# Mutating a minibinder against a Rhodococcus polyketide cyclase

The target is a polyketide cyclase from Rhodococcus: MRAEREIEASADEVWNVLVDRESYPRWNPFVVSSTGPLTEGATITNVLSDTKGSTTTFTPTVLTVSKNREFRWKGKFWITGVFDGEHFFTIDPSGPGRVRLVQEEHFRGLAVPPMRSMLRKDTLAQFRAMNDALAHEVRVRSESATIVSEEN

The starting minibinder is: SQDEEDIREIRYAIIAARLLAAEIDGYLYRARNLGDGKTPEGKYERQNLRNFARMFLRVLKMYLPKAKKIHAEDARQLERLIRRFERFLRELQ

Structure prediction before any mutation:
Amino acid sequence: MRAEREIEASADEVWNVLVDRESYPRWNPFVVSSTGPLTEGATITNVLSDTKGSTTTFTPTVLTVSKNREFRWKGKFWITGVFDGEHFFTIDPSGPGRVRLVQEEHFRGLAVPPMRSMLRKDTLAQFRAMNDALAHEVRVRSESATIVSEEN
Amino acid sequence: SQDEEDIREIRYAIIAARLLAAEIDGYLYRARNLGDGKTPEGKYERQNLRNFARMFLRVLKMYLPKAKKIHAEDARQLERLIRRFERFLRELQ
Repeated sequence: MRAEREIEASADEVWNVLVDRESYPRWNPFVVSSTGPLTEGATITNVLSDTKGSTTTFTPTVLTVSKNREFRWKGKFWITGVFDGEHFFTIDPSGPGRVRLVQEEHFRGLAVPPMRSMLRKDTLAQFRAMNDALAHEVRVRSESATIVSEEN
Repeated sequence: SQDEEDIREIRYAIIAARLLAAEIDGYLYRARNLGDGKTPEGKYERQNLRNFARMFLRVLKMYLPKAKKIHAEDARQLERLIRRFERFLRELQ
């Protein structure tokens, strides 16, 4: 499952919002909380919301933290090998002052065939909602920085 | 064939549902006997299990009509699992 968003910003500006997980409860409609060390190999705690506001908590392992490029984690939803997920964000240059933010999930395991169709619509809606909210947060931070600079 | 594909998916759903049922039974034992349901971790574990149980109940119900047409024993297993998951949702409230 994959959702993309073009963002009129630098990779650094998008990355700084993406990894500022302390701010997620204020703006992120999908990953409403993410805590723990942002270090490859570390275990983090992520709280995910569906479109109805129901939350699921899991403790994935961070696979990749590649500045301005990729943030990736992997973990089971309940039993390893039965229903696992690998979730990642990539930031790709798409033009002068513009990047493409991609959010993607790969499900694996015995339960995937029977469950995928039920999850697809809600999960894609939440990927799009987060990508849109992230783009908005980037814009808000850029506008705030401009106001402070002009006042000085 | 389509029937062979459907039988495979039905049996995967049965296996996965049984594994989830074992996790829910383990949680209910710990919550009732060891106090695990009262901790913050136990509360979010209960919510996760309830979410997955609700999702799997829908999956089992989706496959039941197909199983009745193809393989009666698989249909009986789905019916038993559906009733078991309905009980789990009540117990996980």

Every structure and binding outcome here is a computed prediction, and none has been measured in the lab.

Round 1. Once A to T at position 16 is made, the binder is predicted to grip the target more loosely than the starting design does. A16 sits on the binder's first helix, with its methyl group against the target's A111. With threonine there, the binder cannot be placed on the target with confidence. A likely reading is that this spot has little room for a branched, partly polar side chain. The starting design remains the current lead.

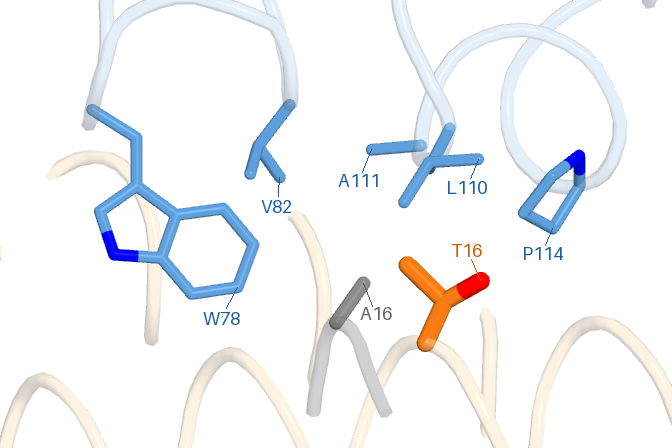
A to T at position 16, with the old side chain in gray, the new one in orange and target residues W78, V82, L110, A111 and P114 in blue. Only one of the repeated predictions is pictured each time, with dashes for its possible hydrogen bonds; the text counts only contacts that most of the models share.

Round 2. The prediction for Q to H at position 47 places it below the current lead. Q47, on the binder's second helix, hydrogen bonds to both the backbone and the side chain of T55, in a target strand. The histidine variant yields no dependable model of the complex, perhaps because a rigid ring cannot reproduce the reach and geometry of the glutamine amide. Q47 stays.

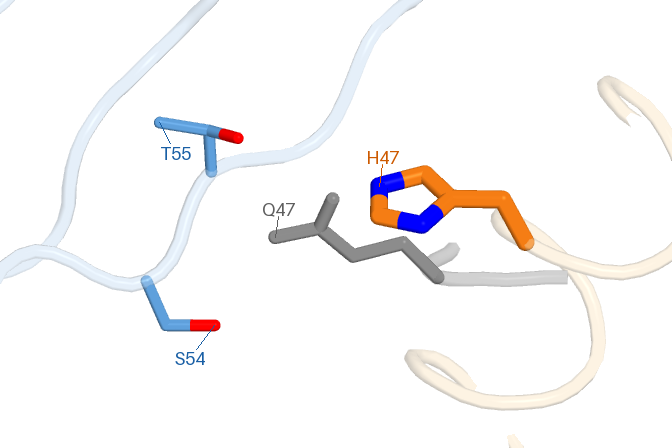
Q to H at position 47, beside the target's S54 and T55.

Round 3. If N to Y at position 51 is applied, binding is expected to go down. One turn further along the second helix, the binder's N51 hydrogen bonds to the target's S54 and T56 and to the backbone of T55. Tyrosine replaces that compact amide with a bulky ring, and the binder's position becomes uncertain. The ring probably cannot fit into the same polar network, and the mutation is dropped.

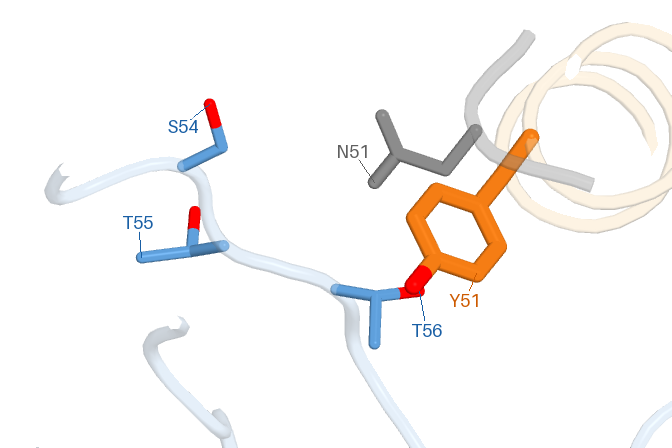
N to Y at position 51, with target residues S54, T55 and T56.

Round 4. Against the target, the variant with N to K at position 48 is predicted to perform worse than the current lead. The binder's N48 rests against T56 and T57 on the same target strand and hydrogen bonds to the T57 backbone. No reliable arrangement emerges with lysine, whose length and charge may be a poor match for such a close approach to the strand. N48 is kept.

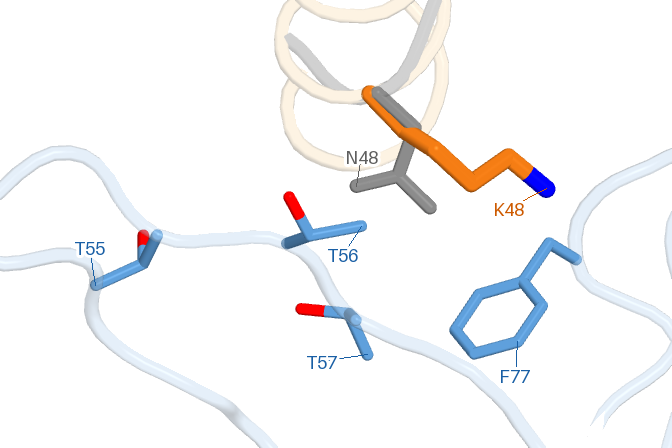
N to K at position 48, with the variant overlaid on the earlier design's pose near target residues T55, T56, T57 and F77.

Round 5. With V to M at position 59, the modelled binder holds the target more tightly than the current lead does. V59, on the binder's second helix, touches the target's P114 and M118, whereas methionine lies against P114 and M115. Its longer, more flexible side chain plausibly settles better into this nonpolar loop. Elsewhere, the binder's E23 gains a hydrogen bond to the target's W78 and loses contact with I79, so the benefit may not be entirely local. This variant becomes the current lead.

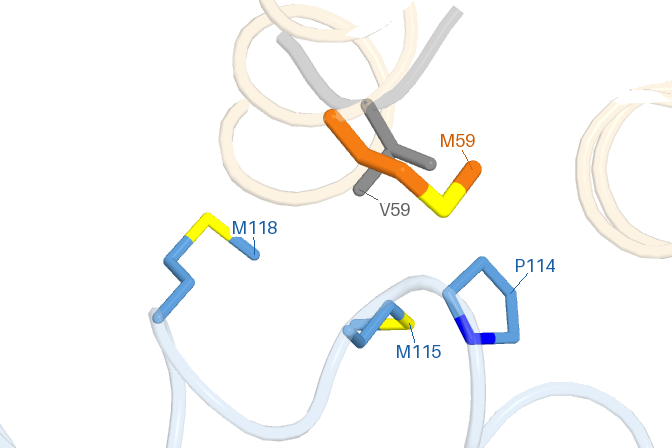
V to M at position 59, with the target's P114, M115 and M118.

Round 6. Taken together, Q to N at position 47 and R to E at position 90 rank below the current lead in predicted binding. In the lead's model, the binder's Q47 now hydrogen bonds to the target's S54. The shorter asparagine bonds to the T55 backbone instead, while the binder's M59 adds a contact with the target's M118. Position 90, on the third helix, has no lasting contact with the target as either residue. That makes position 47 the likelier cause, although the pair does not separate the two. Neither mutation is kept.

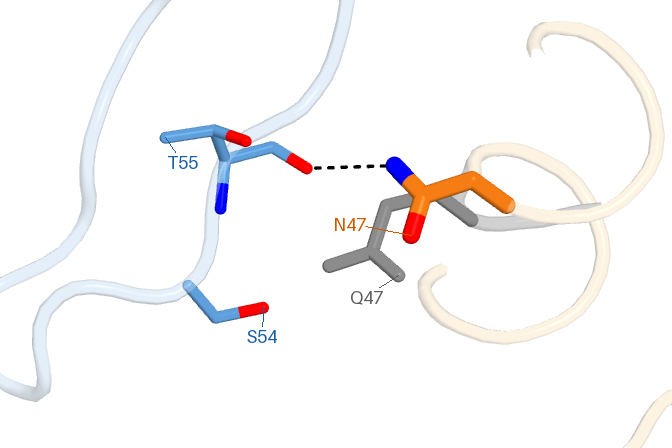
Q to N at position 47, next to target residues S54 and T55.

Round 7. If E to I at position 23 is applied, predicted binding stays about flat. E23, on the binder's first helix, lies against the target's W78 and hydrogen bonds to it. Isoleucine gives up the bond but touches both W78 and I79. Meanwhile, the binder's L19 and M55 lose their respective contacts with the target's W78 and M118. The new nonpolar contact may roughly offset these losses, and the current lead is unchanged.

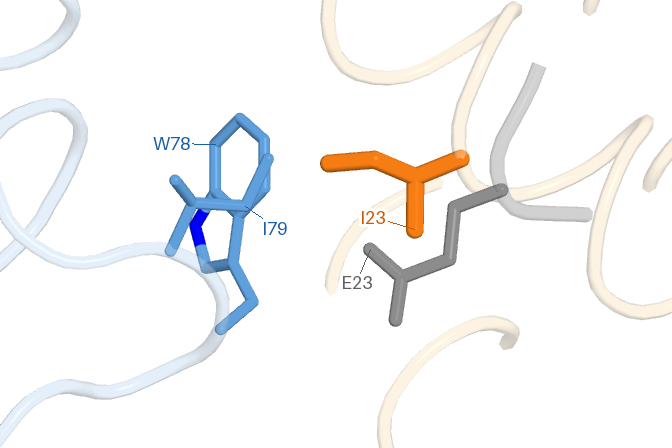
E to I at position 23, with the target's W78 and I79.

Round 8. The variant with A to F at position 13 fares worse against the target than the current lead in the prediction. Both side chains reach from the first helix to the target's P114, but other contacts on that helix suffer: the binder's Y12, A16 and E23 no longer nestle against the target's P114, A111 and W78, respectively. On the second helix, M55 and M59 gain contacts with the target's L119 and M118. This pattern suggests that the large ring wedges the first helix away from the surface. A13 stays.

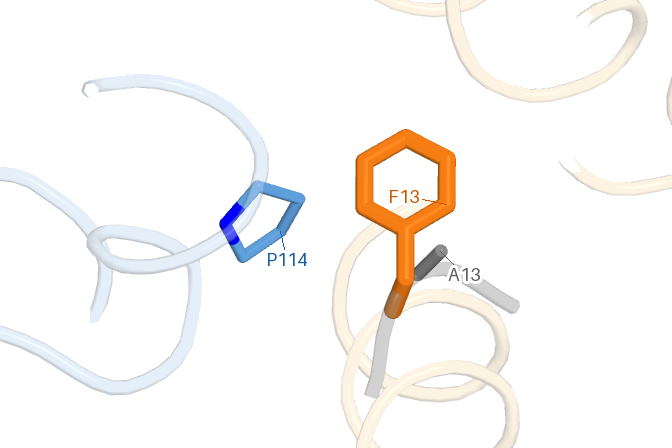
A to F at position 13, beside the target's P114.

Round 9. Once M to N at position 62 is made, the binder is expected to grip about as tightly as the current lead does. M62, on the binder's second helix, only grazes the target's P114 and S117, and asparagine makes no consistent contact. There seems to be little to lose at this edge of the interface. The lead keeps its methionine.

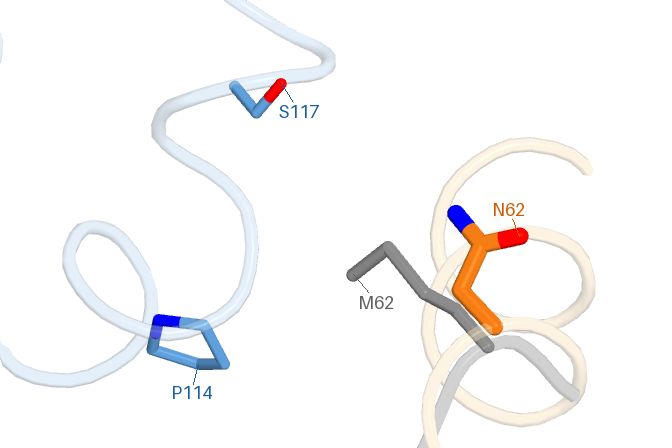
M to N at position 62, with target residues P114 and S117.

Round 10. The prediction for Y to W at position 63 puts it above the current lead. The binder's Y63, on the second helix, already leans on the target's P114. Tryptophan preserves that contact and adds a hydrogen bond to the proline's backbone. Aromatic rings pair well with proline, and the indole also carries an NH that can donate to a carbonyl oxygen, which probably explains the gain. W63 joins M59 in the current lead.

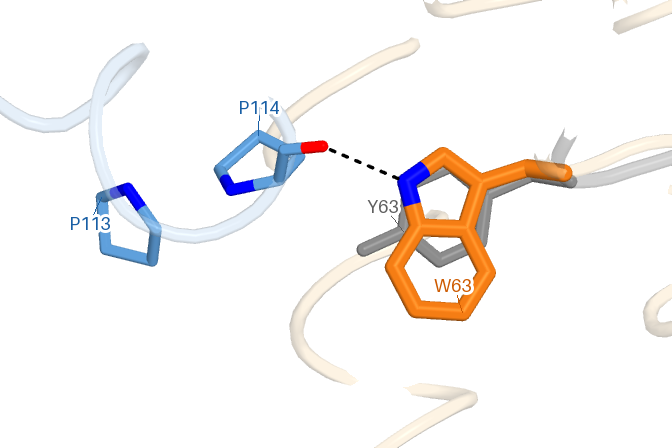
Y to W at position 63, with the target's P113 and P114.

Round 11. If E to L at position 9 and E to D at position 23 are applied together, computed binding goes up. Both sit on the binder's first helix, and both keep their partners: L9 lies against the target's P113 and P114, and D23 still touches and hydrogen bonds to its W78. The binder's I15 also picks up a contact with the target's L110. Leucine may suit two proline rings better than a charged glutamate does, and aspartate may hold its bond with less flexibility, but neither can be credited alone. Both mutations are carried forward.

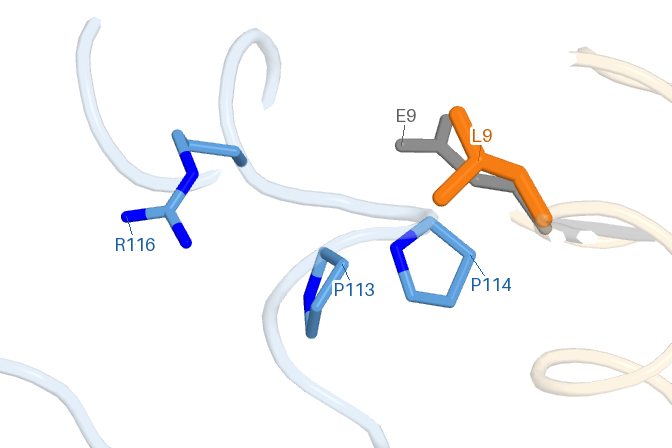
E to L at position 9, near target residues P113, P114 and R116.

Round 12. Against the target, the variant with L to R at position 20 is predicted to do worse than the current lead. From the first helix, either side chain contacts the target's W78. With arginine, however, the binder's F52 loses its own contact with W78 and gains one with the target's F58. A long, charged residue appears to disturb the nonpolar cluster around the tryptophan. L20 is retained.

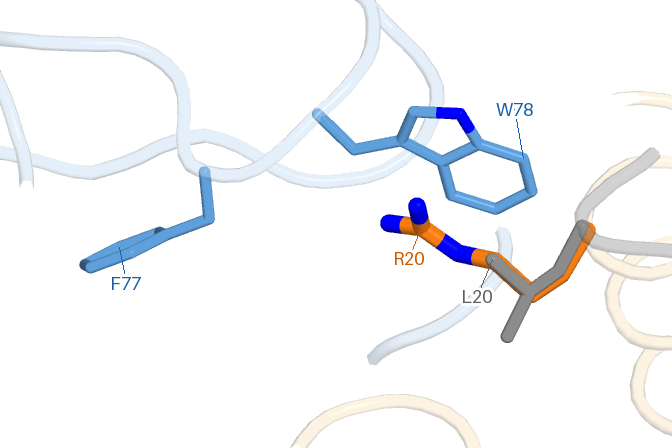
L to R at position 20, with the target's F77 and W78.

Round 13. With W to I at position 63, the binder's predicted grip is looser than that of the current lead. Isoleucine still touches the target's P114, but its side chain cannot hydrogen bond to the backbone there. A new contact between the binder's F52 and the target's T56 apparently does not compensate. Alongside the tyrosine comparison, this suggests that the indole's broad face and well-placed donor offer more than simple contact with the proline. W63 stays.

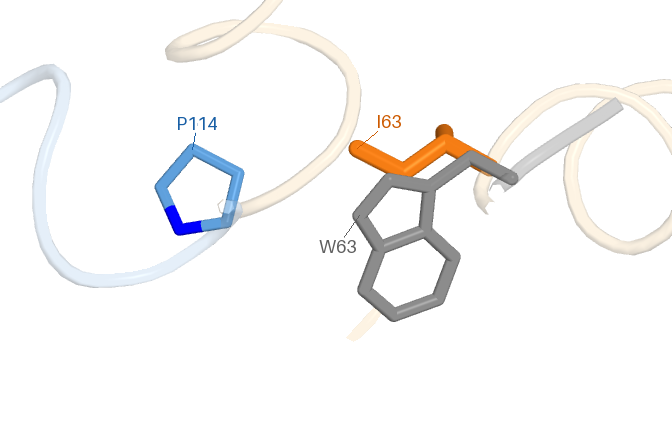
W to I at position 63, beside target residue P114.

Round 14. Modelling K to G at position 38 places it roughly level with the current lead. This position lies in a binder loop, and neither residue makes sustained contact with the target. Removing a charge and loosening the backbone here seems to matter little to the interface. The mutation is not carried forward.

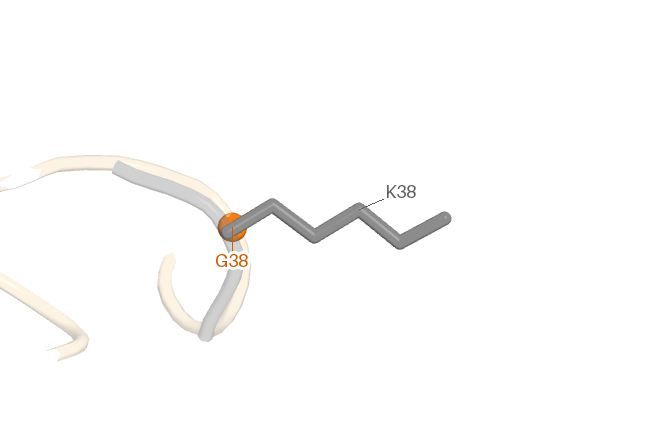
K to G at position 38, with no target residue close enough to be drawn.

Round 15. If N to H at position 48 is applied, binding is predicted to fall. In the current lead, the binder's N48 touches the target's T56 and hydrogen bonds to the T57 backbone. Histidine instead rests against the target's F77 and bonds to that residue's backbone. Since lysine also ranks lower here, the small amide's fit to the strand seems hard to replace, even with a new hydrogen bond elsewhere. N48 remains.

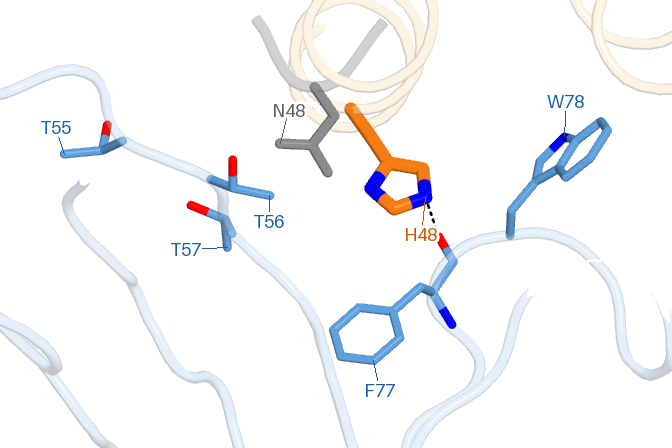
N to H at position 48, with target residues T55, T56, T57, F77 and W78.

The best design overall is the lead from round 11, which ranks far above the start in predicted binding. It carries E to L at position 9, E to D at position 23, V to M at position 59 and Y to W at position 63, and its interface is modelled with confidence.

Its sequence is: SQDEEDIRLIRYAIIAARLLAADIDGYLYRARNLGDGKTPEGKYERQNLRNFARMFLRMLKMWLPKAKKIHAEDARQLERLIRRFERFLRELQ

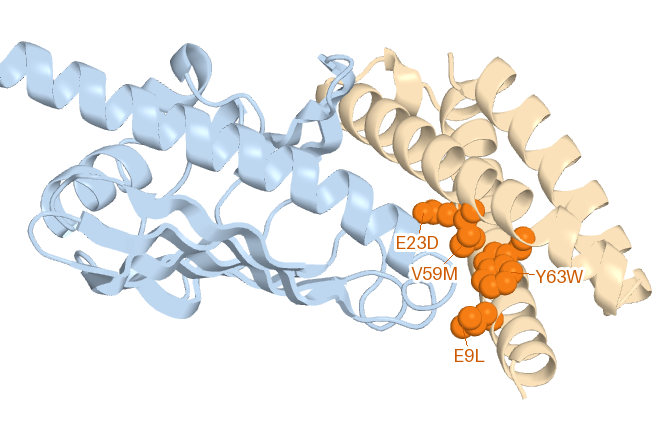
The whole final complex, with the target in pale blue, the binder in pale orange and the side chains that differ from the start as orange spheres.

The predictions favor a binder that covers the target's loop from L110 to M115 with mostly nonpolar side chains of the right size. That means alanine at binder positions 13 and 16, a flexible methionine at 59, and a tryptophan at 63 that both covers the target's P114 and bonds to its backbone. The binder's L9, Y12 and I15 extend this surface. Around the target's W78, F83 and M115, the favored design places hydrophobic L19, L20, F52, M55 and F56, while its R58 forms a salt bridge with the target's D122. Binder position 23 is more forgiving: aspartate bonds to W78 in the best design, but isoleucine and glutamate rank about equally.

Along the target strand from S54 to T57, the predictions favor hydrogen-bonding amides, with glutamine at binder position 47 and asparagine at 48 and 51. They argue against swapping these for rings, putting lysine at 48, enlarging the two alanines or bringing arginine into position 20. The mutations tried at 38 and 62, which have little or no contact with the target, leave predicted binding about where it is.